The surface this antibody Fv covers is mostly loop: a glycine-rich turn followed by an arginine and a glutamate, flanked by short pieces of strand and helix and a patch near the N-terminus. It belongs to a ferrous iron transporter FeoA-like domain-containing protein from Burkholderiales.

Target: MLLNDLPDGAHATVTRVVSSSKEVDAVSLRRLAELGFIPGEPVQLLRRGPGGREPLAVLIGDTMFGLRLLEAQCVEVSVEARAA

Starting antibody: VH: QVQLVQSGAEVKKPGASVKVSCKASGYGVTNRAIHWVRQAPGQGLEWMGWIIISNGSKNYAQKVQGRVTMTADTSTSTAYMDLRSLRSDDTAVYYCARLEDEEGLAVWGQGTTVTVSS VL: DIVMTQTPLSLSVTPGQPASISCKSSQSLVDEFGNNALYWYLQKPGQPPQLLIYEASNRLSGVPDRFSGSGSGTDFTLKISRVEAEDVGIYYCMQLAEDPSTFGQGTKVEIK

Numbering runs sequentially along each chain. Antibody residues are marked heavy or light, and unmarked residues are the target's. All structures and outcomes here are computed predictions, untested by experiment.

At the start, heavy H35, heavy W50 and light D99 surround the turn at P50 to G52. Heavy CDRs 1 and 2 meet D5 to D8, heavy CDR3 reaches R53 and L69, and light CDR1 rests against P55. Each design is built on the best one so far, the parent sequence.

Heavy N31Y/W50T/I52D is expected to weaken binding. Heavy Y31 trades a hydrogen bond to D5 for contact with P7, and the small threonine loses the tryptophan's packing against G51 and G52. Heavy D52 gives up contact with R48 and puts a negative charge near D8. Any of these could be costly.

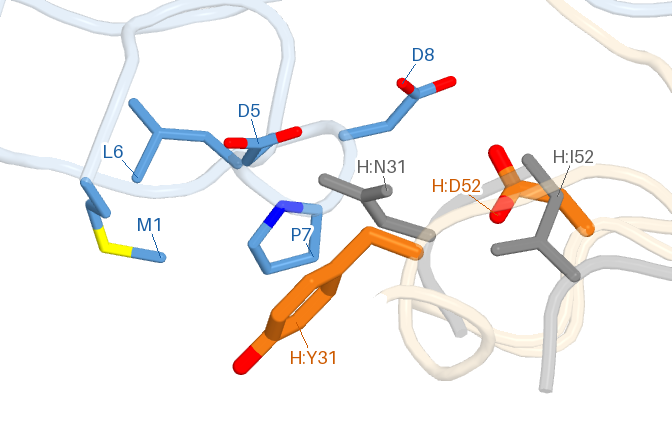
Heavy N31Y/I52D near D5, P7 and D8, with the old binder laid onto the new pose, old side chains gray, new ones orange and target residues blue. Here and below, any dashes link polar atoms that lie close in one sampled model; the text counts only contacts that most of the models share.

In the heavy A33M/I52V/D101E design, predicted recognition of the target is poorer. The methionine reaches G52 and the valine still meets R48. Heavy E101 shifts from L69 to L70 and Q73, losing its backbone hydrogen bond to R53. The new packing apparently fails to cover the losses.

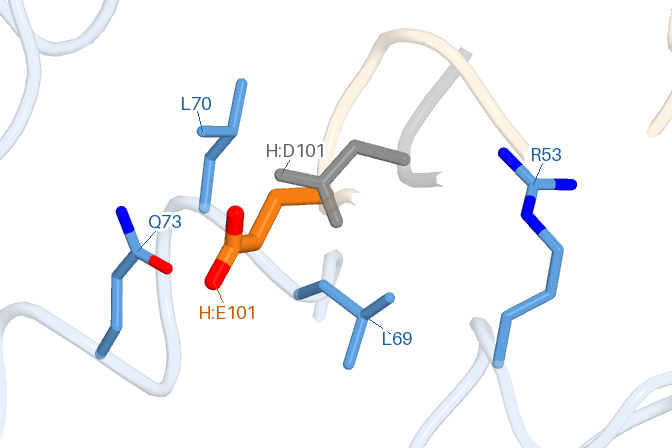
Heavy D101E with R53, L69, L70 and Q73.

So, heavy D101N versus the parent sequence: the design is predicted to bind tighter, and it becomes the new parent. Asparagine keeps aspartate's size but drops the charge and can donate a side-chain hydrogen bond. It leaves R53 and L69 to lie against L70 and bond with Q73, while light D31 gains a salt bridge to R53. This replacement acts alone, which suggests that a neutral amide suits the spot.

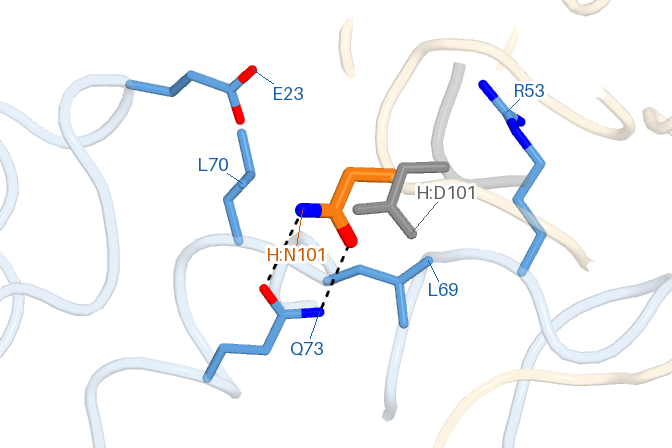
Heavy D101N among E23, R53, L69, L70 and Q73.

The modelled affinity of heavy N101R/light F33L trails that of the parent sequence. The arginine forms a salt bridge with E23 but loses the bond to Q73. The leucine keeps E54, P55 and R68, yet misses G66 and L67, which the broader aromatic ring reaches. A new salt bridge does not guarantee a net gain.

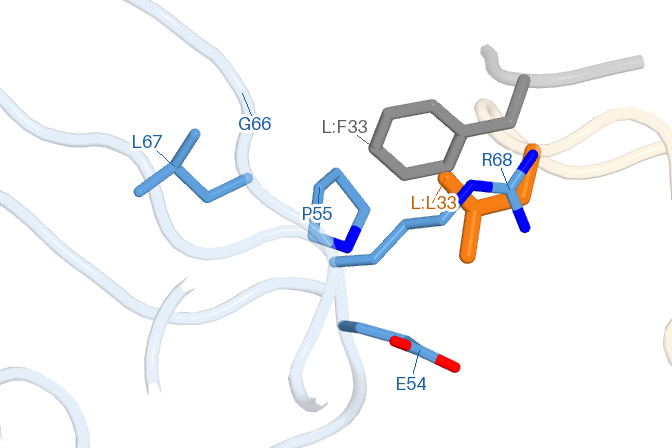
Light F33L beside E54, P55, G66, L67 and R68.

For light E32W/A37Y, the computed binding outlook is likely negative. Locally both rings add contact: tryptophan extends from P55 to G66, and tyrosine hydrogen-bonds to R53, which alanine only grazes. However, heavy N31 loses D5 and heavy N101 loses L70 and Q73, so bulk on the light chain may unsettle the heavy chain.

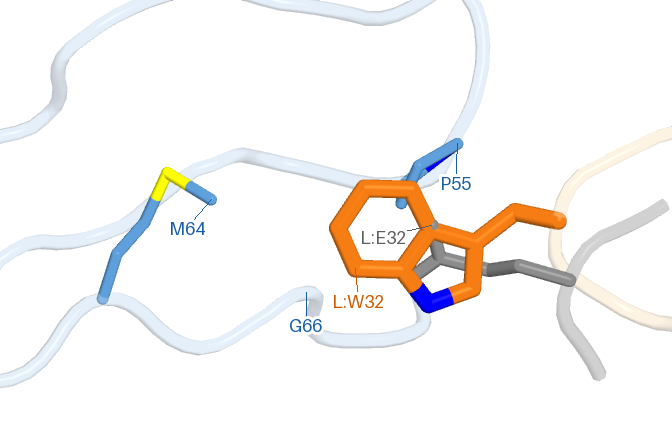
Light E32W with P55, M64 and G66.

Heavy S57T/light D99E is expected to improve binding, and both replacements carry forward. Their own contacts hardly explain why. Threonine skims P7, D8 and R48 just as serine does, and glutamate keeps aspartate's contact with P50 and bond to the G51 backbone. Elsewhere, heavy N31 picks up N4 and heavy L99 picks up G52, perhaps reflecting a snugger fit.

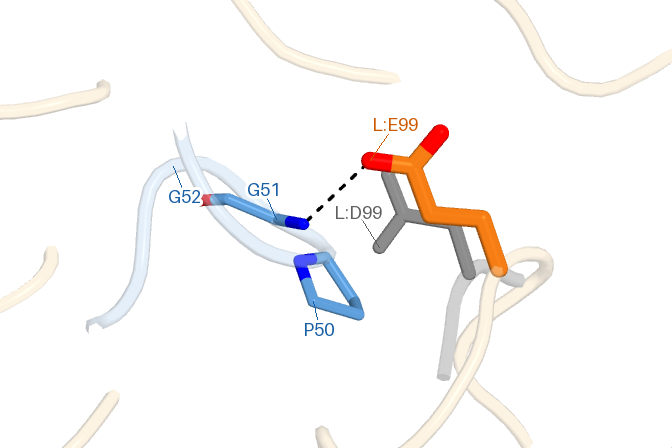
Light D99E at P50, G51 and G52.

With light E98Q, predicted recognition is about the same, and the parent sequence stays. Both side chains only brush P50, so this charge seems to matter little.

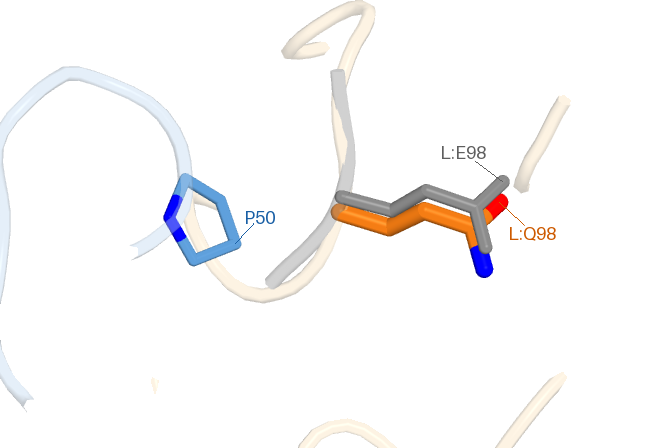
Light E98Q next to P50.

Set heavy N31L/L99F with light E55M against the parent sequence, and the design is predicted to bind far more weakly. Heavy F99 meets G52 and R53 as the leucine does. The other replacements remove polar links: heavy L31 cannot hydrogen-bond to D5 through its side chain, and light M55 forfeits a salt bridge to R53. Those losses are plausible causes, though neither is tested alone.

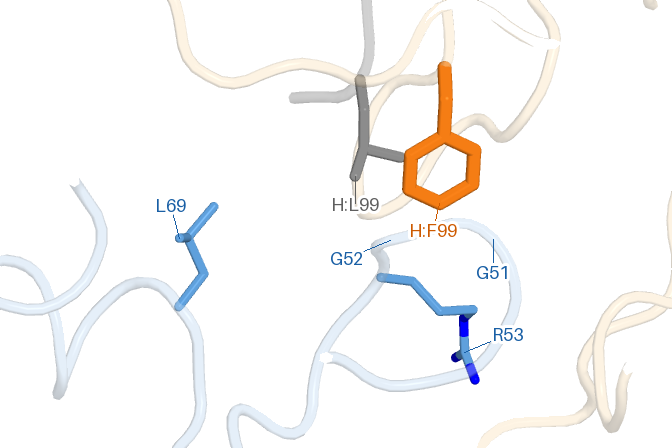
Heavy L99F with G51, G52, R53 and L69.

The affinity computed for heavy H35Y/E100R falls far below the parent's. No reliable bound arrangement emerges, so the new contacts are unknown. In the parent sequence, heavy H35 hydrogen-bonds to the G51 backbone and heavy E100 scarcely reaches L69. Tyrosine may be too large for the turn, and arginine may be unwelcome on a loop that faces R53.

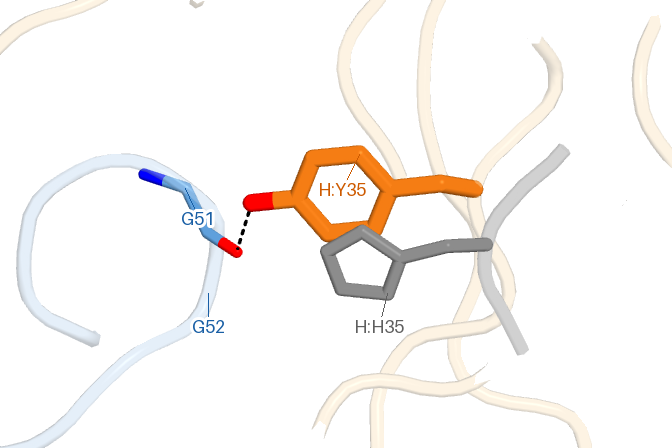
Heavy H35Y beside G51 and G52.

Heavy R32K with light D31L/Y39L has a strongly negative binding outlook in the model. The heavy replacement loses only a faint touch on Q73. The leucines remove both light D31's salt bridge and light Y39's hydrogen bond to R53, whose charged tip probably needs polar company.

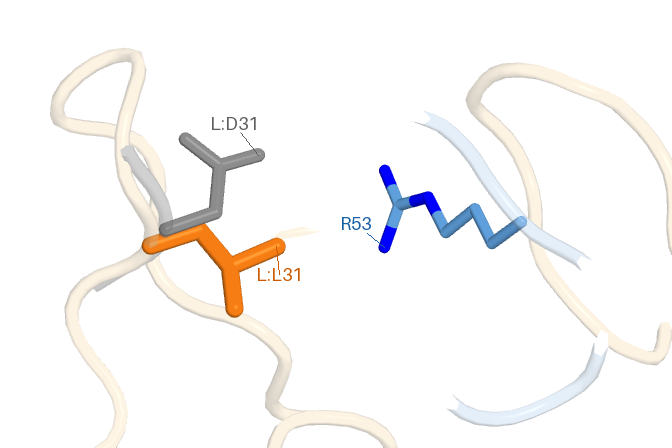
Light D31L next to R53.

Heavy I53L/N101D is expected to weaken binding greatly. Neither residue at heavy 53 holds a lasting target contact, while the restored aspartate abandons L70 and Q73 for L69. This agrees with the earlier preference for asparagine, although an indirect effect from heavy L53 remains possible.

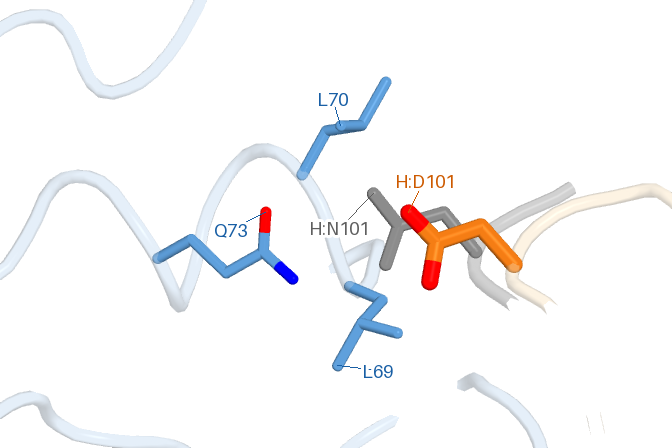
Heavy N101D with L69, L70 and Q73.

In the heavy N31T/N101G design, modelled recognition is much poorer. Threonine preserves the hydrogen bond to D5 but loses N4. Glycine has no side chain to offer L70 or Q73, and it may also make heavy CDR3 floppier.

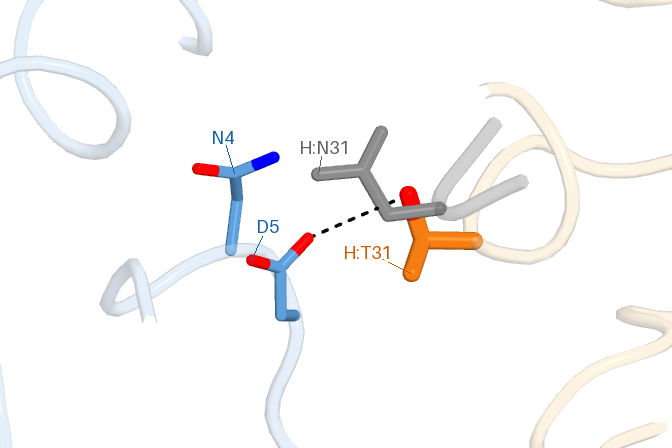
Heavy N31T beside N4 and D5.

Next, heavy H35T/light E99W versus the parent sequence: predicted binding is far weaker, with no dependable pose to inspect. Both original residues hydrogen-bond to the G51 backbone. A short threonine might not reach it, and a tryptophan might crowd the turn.

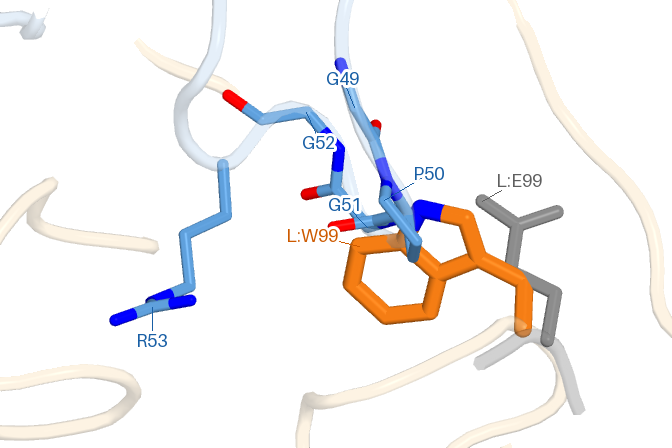
Light E99W near G49 to R53, with the variant laid onto the earlier design's pose.

The predicted affinity of heavy R32D/E100D with light N35D exceeds the parent's, and this becomes the parent sequence. The old side chains are all peripheral, and of the new ones only light D35 even grazes the target, at R68. Elsewhere, heavy T57 gains a hydrogen bond to the D8 backbone, and heavy N101 exchanges L70 and Q73 for a bond from its own backbone to R53. The Q73 bond therefore looks dispensable. Added negative charge may complement the target's nearby arginines, but direct contacts do not settle it.

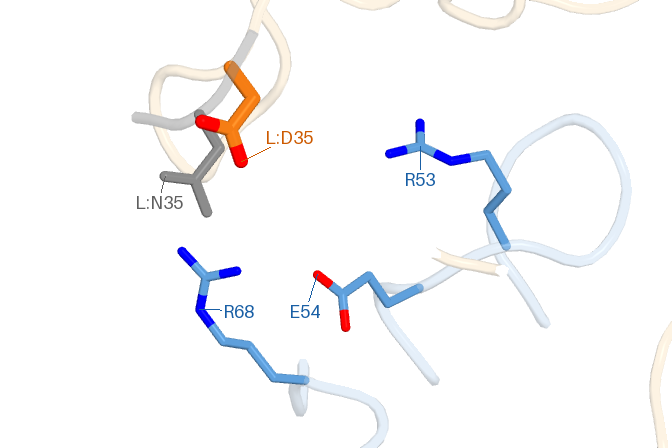
Light N35D with R53, E54 and R68.

The computed binding outlook for heavy N55H is likely neutral, and the parent sequence is kept. Histidine loses asparagine's hydrogen bonds to the D5 and L6 backbone, but its ring lies against L6 and P7, which may compensate.

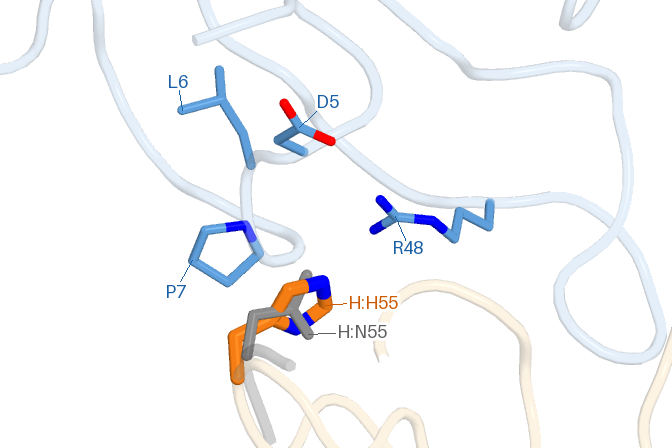
Heavy N55H among D5, L6, P7 and R48.

Light Y39R/E98V is expected to weaken binding sharply. Valine brushes P50 much as glutamate does, and arginine loses the tyrosine's now slight contact with R53. Heavy L99 also comes away from G52 and R53. A positive charge near R53 may disturb that neighborhood, though the valine's share is unknown.

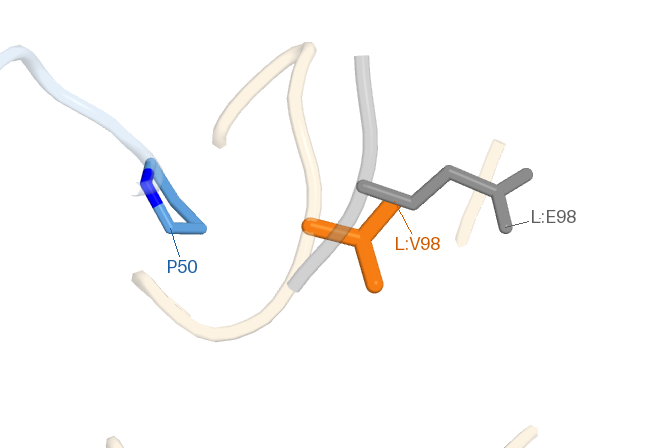
Light E98V next to P50.

The best design overall carries heavy R32D/S57T/E100D/D101N and light N35D/D99E. It has a confidently modelled interface and is predicted to bind far better than the starting antibody.

Final antibody: VH: QVQLVQSGAEVKKPGASVKVSCKASGYGVTNDAIHWVRQAPGQGLEWMGWIIISNGTKNYAQKVQGRVTMTADTSTSTAYMDLRSLRSDDTAVYYCARLDNEEGLAVWGQGTTVTVSS VL: DIVMTQTPLSLSVTPGQPASISCKSSQSLVDEFGDNALYWYLQKPGQPPQLLIYEASNRLSGVPDRFSGSGSGTDFTLKISRVEAEDVGIYYCMQLAEEPSTFGQGTKVEIK

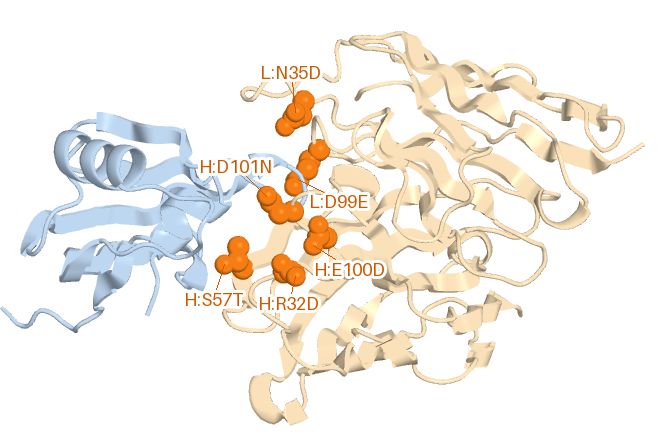
The final complex, with the target pale blue, the binder pale orange and side chains that differ from the start as orange spheres.

The predictions favor a binder that holds the glycine turn and surrounds R53. At the turn, that means hydrogen bonds to the G51 backbone from heavy H35 and light E99, with the broad ring of heavy W50 alongside. Around R53, it means acids at light 31 and 55 for salt bridges, and leucines at heavy 99 and light 96 for packing. Heavy 101 does best as a neutral asparagine, which in the final model bonds to R53 and E54. At the edges, small polar residues at heavy 31 and 57 engage D5 and D8, heavy I52 rests on R48, and aromatic light F33 covers E54, P55 and R68.

There is room for histidine at heavy 55 and glutamine at light 98. The predictions disfavor designs that swap R53's polar partners for hydrophobic ones, add arginine to the binding site, or greatly resize the residues around G51, although each of these warnings rests on replacements made in combination.